Student: How does a nanobody grip a site made mostly of loops, where exposed backbone and nonpolar side chains lie beside glutamates and arginines? The target is a Streptomyces prevent-host-death family antitoxin from a type II toxin-antitoxin system.

Target sequence: MSTPEPSVERPSVTMDDIKNRWTERVVRPARSGTTQVVTYRGHDACKLMPAEEFEAFRESHPIATTEYKAYDAKRLRAEIVRACEEEGRAALVSAGGRRPVFAFVPLGYPAL

Starting nanobody: EVQLVESGGGLVQAGGSLRLSCVASGITLGKGFMAWYRQPPGNERDWVATIASDYTLYADSVKGRFTVSRDNAKNTLYLQMNSLEPEDTATYYCWDAKNEIWGQGTLVTVSS

The two are predicted to dock like this:
């Protein structure tokens, strides 16, 4: 069994970024393939993972998933983050259309 | 310190049953995402089962035979394995997504 390597500081976003800097801090990094840690109430709560990466992991690491459009994801962000952290659920988000762009996932998803 | 410790593995005849335990120390198991994985000899680690606050998921190969459960009062995750087959021979690991930790593994050997 391998342990995770010690990693460099991971890119992160805040709940304020999700609410107020959506295109710049959430959508564009996801489209560029960047996974980011979401900080919430002073701790790392979950991750934003690009949709293609999530769908690839989902095949071998199943997780209950709810789909959201951007408006609802922004409005319900606290509930979504708590569901990731406390209930082990993912949220797959479409932006500007019907194609998913990224998912909220638990910090340790997938098990590596 | 923070750790997960699996137990309950051993040698069992095909058709038999075993119950694996995964006891957490240094943390309180929540209702979050936890999972069982297994690594057959000479093979990659494969997902077996997931438990979260209000759902469970199972790999097709174990569905109907294995049951994952959690007893938060005992800080323990369980895997009940029935109707064991030689193909279930593997080292079984528990994973806690919130704390991003693996257990040490417990070996299950199913003889024909």
């Amino acid at each position: 069994m391998s342990t995770p390597e010690p990693s460099v500081e991971r890119p992160s976003v805040t709940m304020d970024d999700i609410k107020n800097r959506w295109t710049e801090r959430v959508v564009r990094p996801a489209r560029s393939g960047t996974t980011q840690v979401v900080t919430y109430r002073g701790h790392d709560a979950c991750k934003l993972m690009p949709a293609e990466e999530f769908e690839a992991f989902r095949e071998s690491h199943p997780i209950a998933t709810t789909e959201y459009k951007a408006y609802d994801a922004k409005r319900l962000r606290a509930e979504i983050v708590r569901a990731c952290e406390e209930e082990g659920r993912a949220a797959l988000v479409s932006a500007g259309g019907r194609r998913p762009v990224f998912a909220f996932v638990p910090l340790g998803y997938p098990a590596l | 310190e923070v750790q997960l410790v699996e137990s309950g593995g051993g040698l069992v005849q095909a058709g038999g049953s075993l119950r694996l335990s995964c006891v957490a120390s240094g943390i309180t198991l929540g209702k979050g995402f936890m999972a069982w994985y297994r690594q057959p000899p000479g093979n990659e680690r494969d997902w077996v089962a997931t438990i979260a606050s209000d759902y469970t998921l199972y790999a097709d190969s174990v569905k109907g035979r294995f049951t994952v459960s959690r007893d938060n009062a005992k800080n323990t995750l369980y895997l009940q394995m029935n109707s064991l087959e030689p193909e279930d021979t593997a080292t079984y690991y528990c994973w806690d997504a919130k704390n991003e930790i693996w257990g040490q593994g417990t070996l299950v050997t199913v003889s024909s």

Tutor: It has to reconcile packing, hydrogen bonding and charge. All structures and outcomes here are computed from predicted complexes, not measured. Numbering is sequential along each chain, and each variant is compared with the parent sequence, the best design so far.

Student: The binder's CDR2 Ser53 rests against target Glu87. What does p.Ser53Ala do?

Tutor: Predicted binding is essentially unchanged, so serine stays. Alanine keeps the contact and adds a backbone-to-backbone hydrogen bond with Glu87, while binder Tyr55 leaves target Arg89. The hydroxyl seems dispensable.

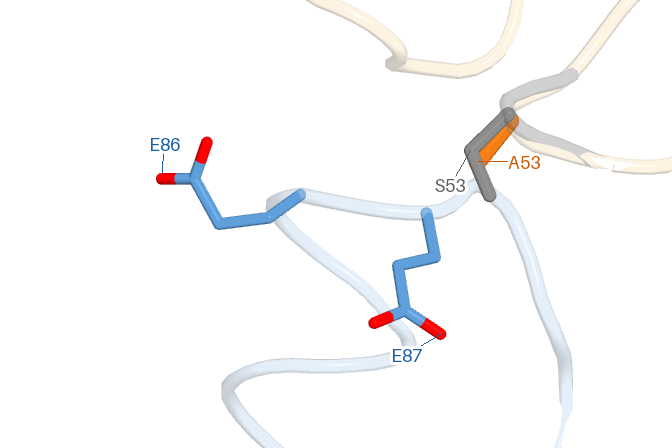
The p.Ser53Ala swap beside target Glu86 and Glu87, with the old side chain gray, the new one orange and target residues blue. Each close-up shows one of several predicted models, with close polar atoms joined by dashes; the text counts only contacts that most of the models share.

Student: And p.Thr50Ser, where CDR2 grazes target Pro62?

Tutor: The variant is level by the score and is not kept. Serine grazes Pro62 too, suggesting that threonine's methyl adds little.

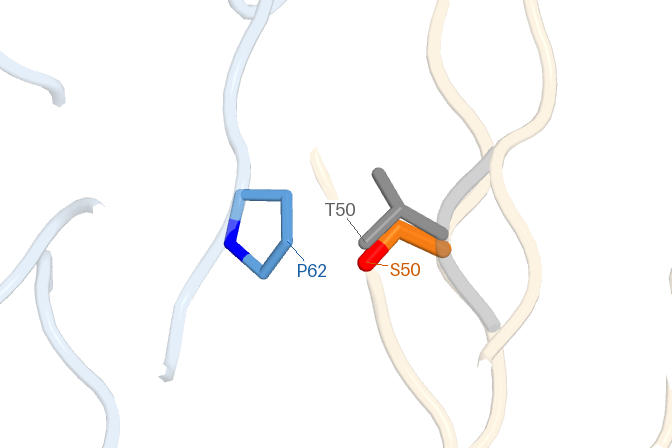
The p.Thr50Ser swap beside target Pro62.

Student: Binder Asp54 forms a salt bridge with target Arg89. What about p.Asp54Glu?

Tutor: It is about as likely to bind, by the model, and aspartate remains. Glutamate only brushes Arg89, so that bridge may matter little.

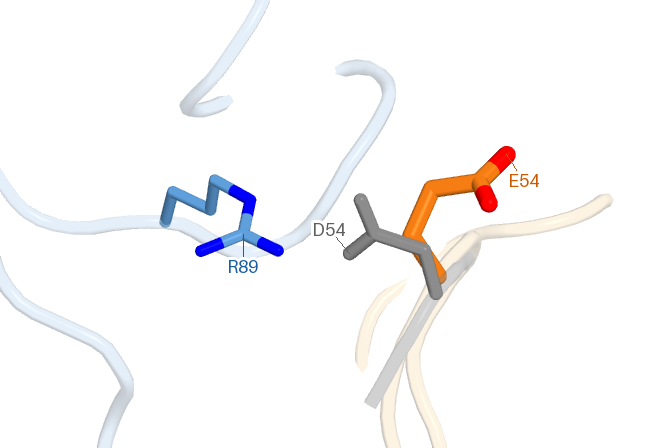
The p.Asp54Glu swap beside target Arg89.

Student: CDR3 Trp95 lies against target Gly108 and Ala111, hydrogen-bonding to the Gly108 backbone. How does p.Trp95Pro fare?

Tutor: Predicted binding is sharply reduced, and no reliable pose emerges. Proline removes the broad ring and its hydrogen-bond donor, and may also distort the backbone.

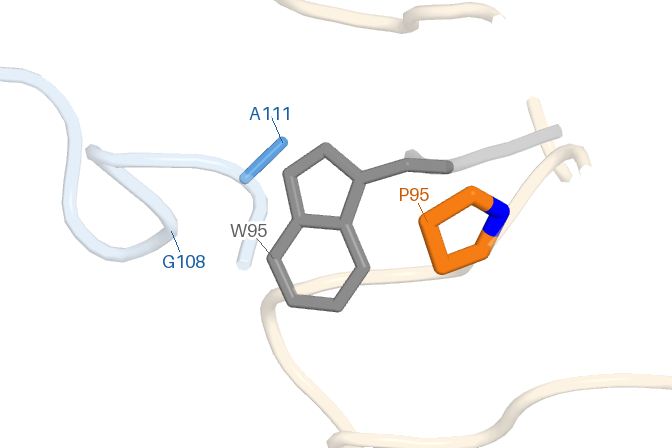
The p.Trp95Pro swap beside target Gly108 and Ala111.

Student: CDR3 Glu100 salt-bridges target Arg10 and touches Leu107 and Gly108. What follows from p.Glu100Trp?

Tutor: This is expected to be a much weaker binder. Its placement is uncertain, but tryptophan may be too bulky here.

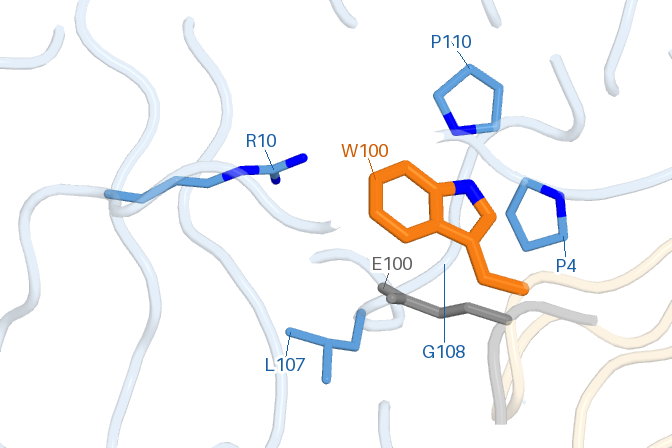
The p.Glu100Trp swap near target Arg10, Leu107 and Gly108.

Student: CDR2 Tyr55 hydrogen-bonds to the target backbone at Ala64 and Gly88, and leans on Ala64 and Arg89. What about p.Tyr55Gly?

Tutor: It is far less likely to bind, by the model, and lacks a dependable pose. Removing the side chain probably costs both the packing and the bonds.

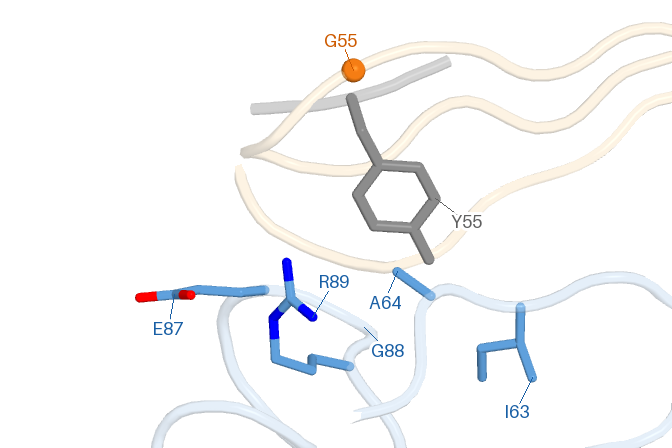
The p.Tyr55Gly swap near target Ala64, Gly88 and Arg89.

Student: And p.Tyr55Met, at those same contacts?

Tutor: It is far inferior by the score, with no trustworthy placement. Methionine offers nonpolar bulk, but apparently cannot replace a rigid ring tipped with a hydroxyl.

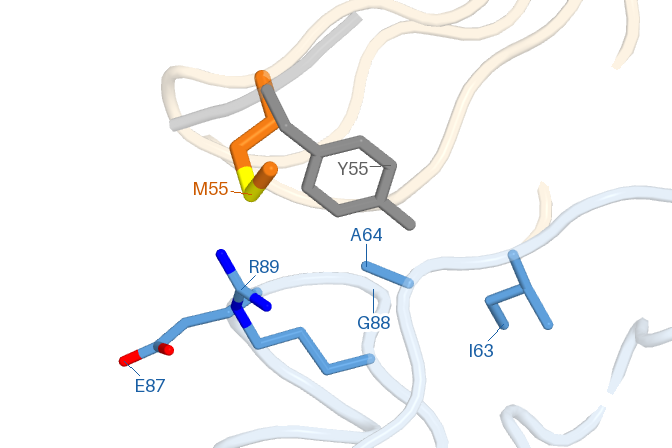
The p.Tyr55Met variant laid onto the earlier pose, near target Ala64, Gly88 and Arg89.

Student: CDR1 Gly32 skims target Glu85 and Glu86. What does p.Gly32Asn do?

Tutor: Predicted binding is about the same, so glycine stays. Asparagine makes no lasting target contact, which may explain why.

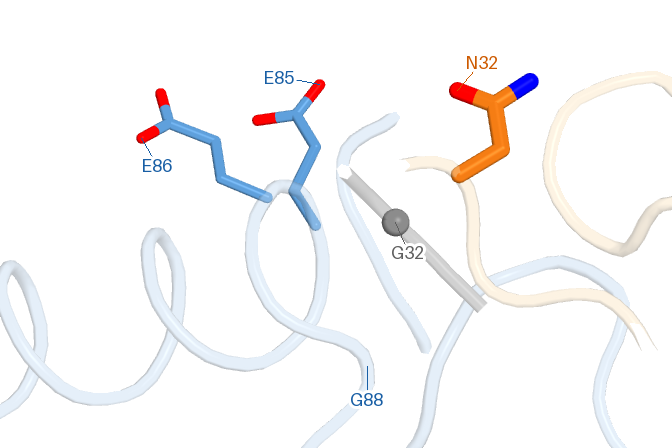
The p.Gly32Asn swap near target Glu85, Glu86 and Gly88.

Student: What about p.Tyr55Ile, replacing the tyrosine that links target Ala64 and Gly88?

Tutor: Predicted binding is greatly reduced, and the pose is unresolved. Short, branched isoleucine has no side-chain donor and presumably cannot span the two loops.

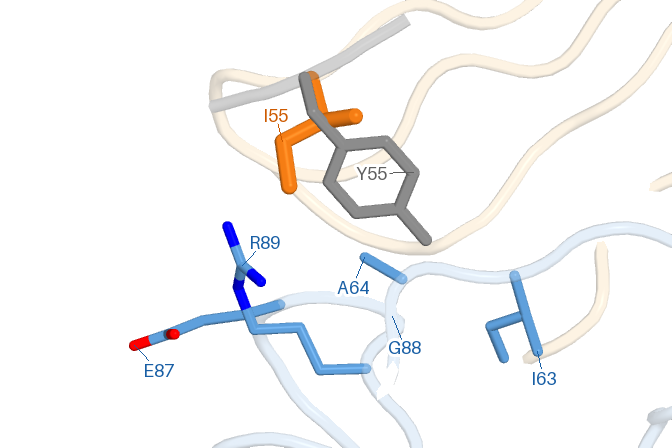
The p.Tyr55Ile variant laid onto the earlier pose, near target Ala64, Gly88 and Arg89.

Student: CDR1 Leu29 has no consistent target contact. How does p.Leu29Phe fare?

Tutor: Predicted binding is improved, and this becomes the parent sequence. Phenylalanine has no consistent contact either, but binder Lys31 now meets target Glu86, and binder Phe33 trades target Ile63 for Pro106 and Tyr109. Binder Ser53 loses its packing against target Glu87. The effect looks indirect, perhaps a repositioning of CDR1.

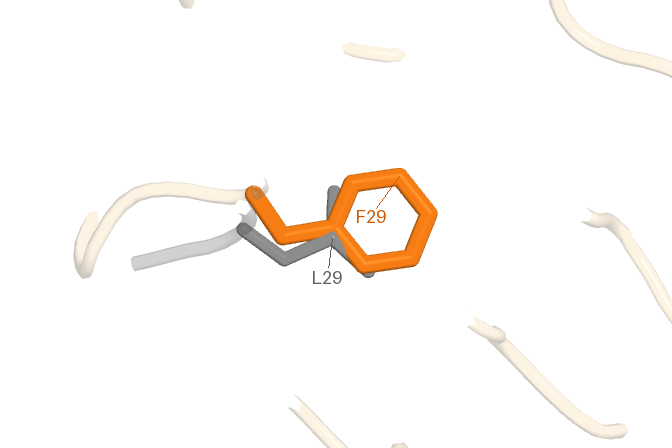
The p.Leu29Phe swap, with no target residue close enough to draw.

Student: CDR2 Ala52 just reaches target Glu87. What about p.Ala52Gly?

Tutor: It is more likely to bind, by the model, and is carried forward. Glycine still only brushes Glu87, but binder Thr50 and Ser53 gain hydrogen bonds to the target backbone at Pro62 and Glu87, respectively. Binder Phe33 regains target Ile63, while binder Lys31 leaves Glu86. Losing the methyl may let CDR2 settle closer.

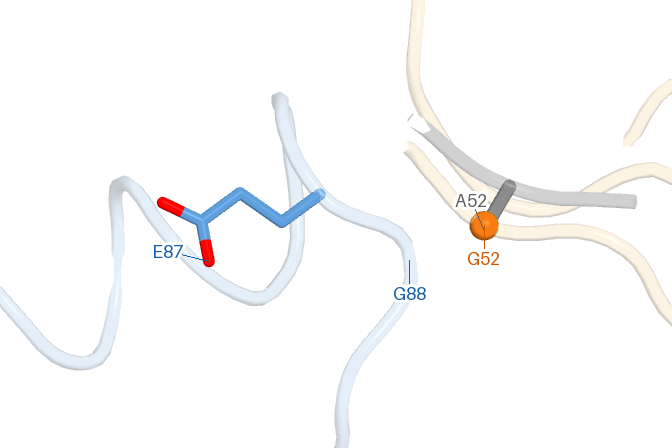
The p.Ala52Gly swap beside target Glu87 and Gly88.

Student: CDR2 Leu57 covers target Pro62 and Ile63. What happens with p.Leu57Asp?

Tutor: A much weaker binder is expected. Aspartate keeps only Pro62, and the hydrogen bonds from binder Thr50 to target Pro62 and binder Tyr55 to target Ala64 disappear, although binder Glu100 regains target Arg10 and Leu107. A charge probably suits this nonpolar patch poorly.

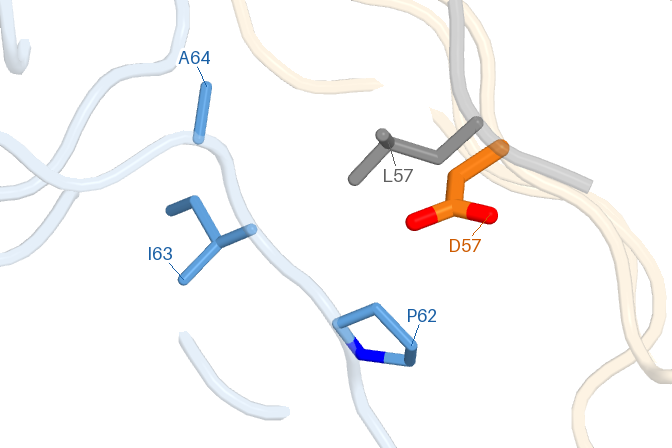
The p.Leu57Asp swap beside target Pro62, Ile63 and Ala64.

Student: Binder Gly32 now skims the target from Glu85 through Gly88. And p.Gly32Tyr?

Tutor: It is far inferior by the score and cannot be placed reliably. Since asparagine is tolerated in an earlier parent sequence, the large ring may be crowding this stretch.

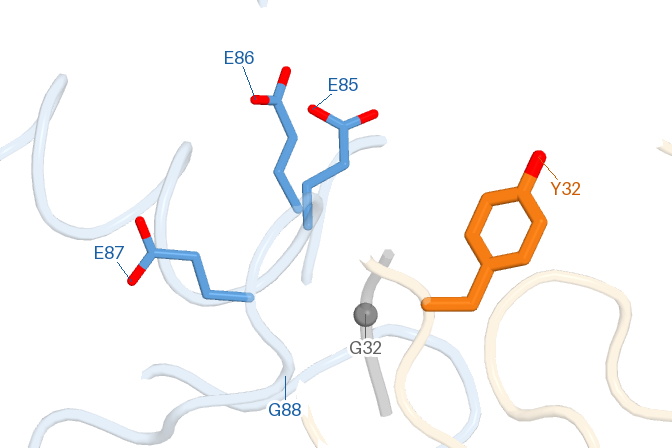
The p.Gly32Tyr swap beside target Glu85 through Gly88.

Student: Binder Glu100 now touches only target Gly108. What does p.Glu100Arg do?

Tutor: Predicted binding is greatly reduced. Arginine touches target Leu107 as well as Gly108, so the contacts don't explain the drop. Repulsion from target Arg10 is one possibility.

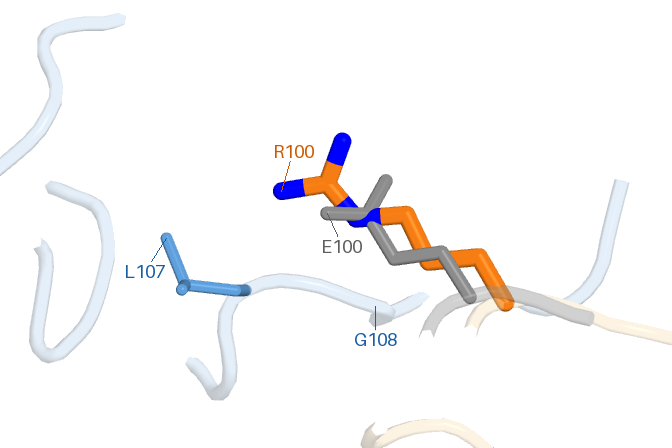
The p.Glu100Arg swap beside target Leu107 and Gly108.

Student: Binder Ser53 now sits against target Glu87, their backbones hydrogen-bonded. What about p.Ser53Pro?

Tutor: By the model, it is much less likely to bind, and no convincing pose appears. Unlike serine or alanine, proline lacks a backbone NH and restricts the turn, either of which could break that pairing.

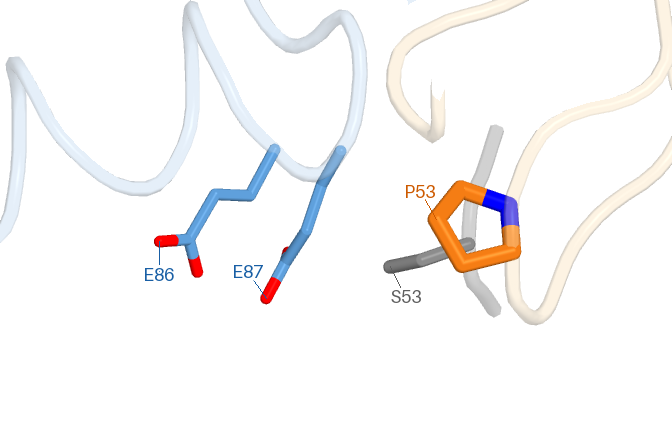
The p.Ser53Pro swap beside target Glu86 and Glu87.

Student: CDR1 Phe33 nestles among target Ile63, Pro106 and Tyr109. How does p.Phe33Tyr fare?

Tutor: It is expected to be a stronger binder and becomes the parent sequence. Tyrosine keeps those contacts, adds target Gly88 and hydrogen-bonds to the Pro62 backbone. A close approach of like charges, binder Asp54 and target Glu87, also disappears. The hydroxyl likely adds a polar anchor without sacrificing ring packing.

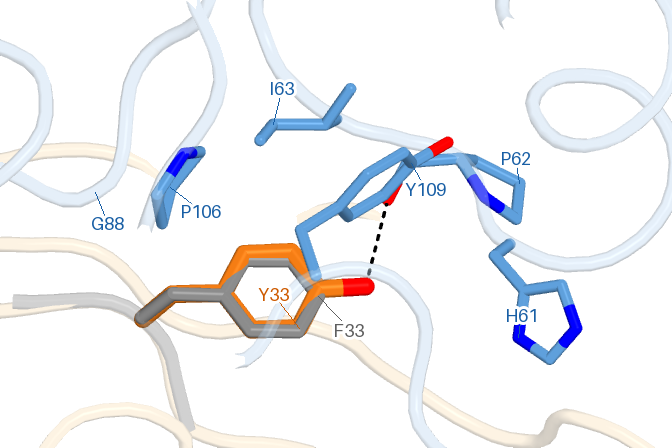
The p.Phe33Tyr swap among target Pro62, Ile63, Gly88, Pro106 and Tyr109.

Student: Binder Tyr55 still makes both bonds to the target backbone and contacts Ala64, Gly88 and Arg89. What about p.Tyr55Glu?

Tutor: It is far inferior by the score. Glutamate touches target Ala64 and salt-bridges Arg89, and binder Gly32 gains a backbone bond to target Glu86. However, both tyrosine bonds vanish, and binder Tyr33 loses target Gly88 and Pro106. A charge pair apparently cannot compensate.

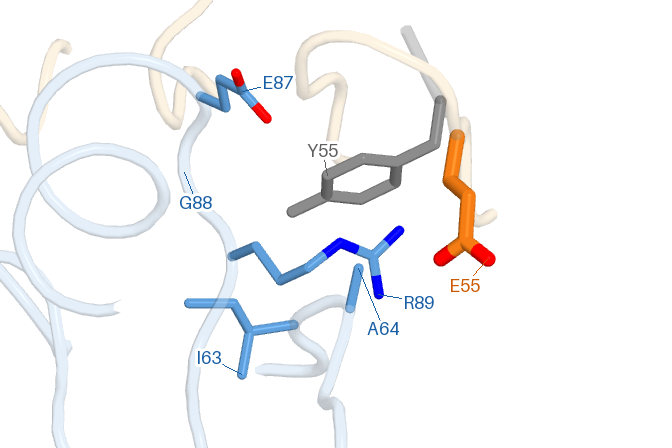
The p.Tyr55Glu swap near target Ala64, Gly88 and Arg89.

Student: And p.Glu100Gln, where the binder rests on target Gly108?

Tutor: Predicted binding is roughly unchanged, so glutamate stays. Glutamine keeps that contact, though binder Tyr33 loses its bond to target Pro62 and its contact with Gly88. Negative charge seems unnecessary here, and that Tyr33 bond may not be the whole benefit of tyrosine.

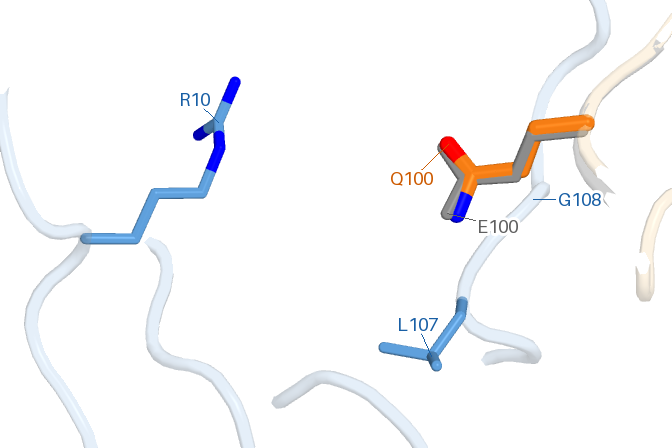
The p.Glu100Gln swap near target Arg10, Leu107 and Gly108.

Student: What does p.Tyr55Ile do in this parent sequence, where tyrosine still joins target Ala64 and Gly88?

Tutor: It is again much less likely to bind, by the model, with no settled pose. The swaps elsewhere apparently do not relieve the dependence on this tyrosine.

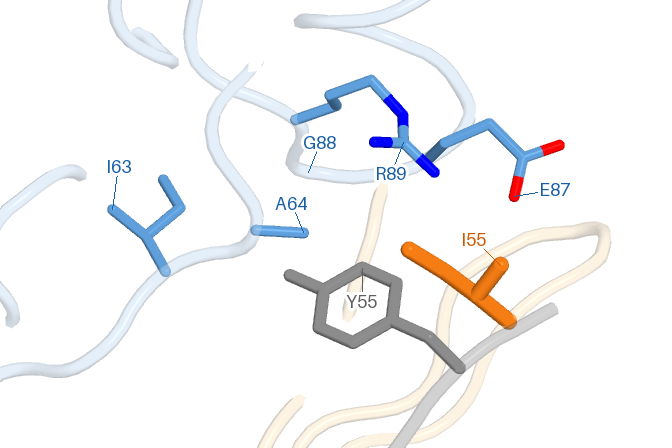
The p.Tyr55Ile swap near target Ala64, Gly88 and Arg89.

Student: Which design comes out best overall?

Tutor: The one combining p.Leu29Phe, p.Ala52Gly and p.Phe33Tyr. Its predicted binding is greatly improved over the start, and its interface is modelled confidently.

Final sequence: EVQLVESGGGLVQAGGSLRLSCVASGITFGKGYMAWYRQPPGNERDWVATIGSDYTLYADSVKGRFTVSRDNAKNTLYLQMNSLEPEDTATYYCWDAKNEIWGQGTLVTVSS

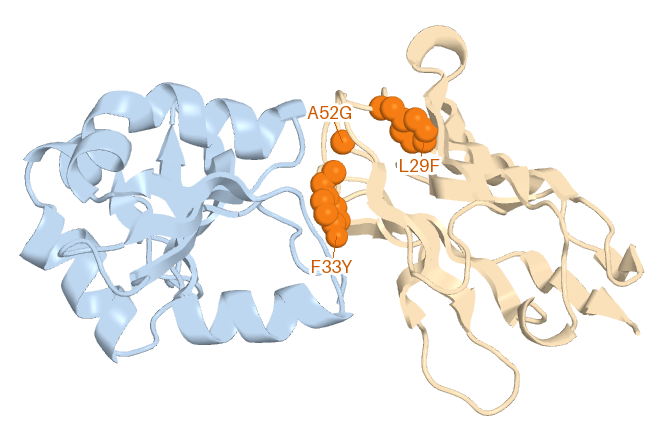
The whole final complex, with the target pale blue, the binder pale orange and side chains that differ from the start as orange spheres.

Student: So what does this target want from a binder?

Tutor: The predictions favor aromatic side chains that cover its loops while hydrogen-bonding to their backbone: binder Tyr33 to target Pro62, Tyr55 to Ala64 and Gly88, and Trp95 to Gly108. They also favor nonpolar binder Leu57 over target Pro62 and Ile63. Framework Tyr37, Trp47 and Trp102 add packing, though no variant tests them. Binder Phe29 and Gly52 appear to help by positioning their neighbours, while the salt bridges seem secondary.

In the binder, the predictions argue against replacing Tyr55, and against proline at 53 or 95, aspartate at 57, a large ring at 32 or 100, and arginine at 100.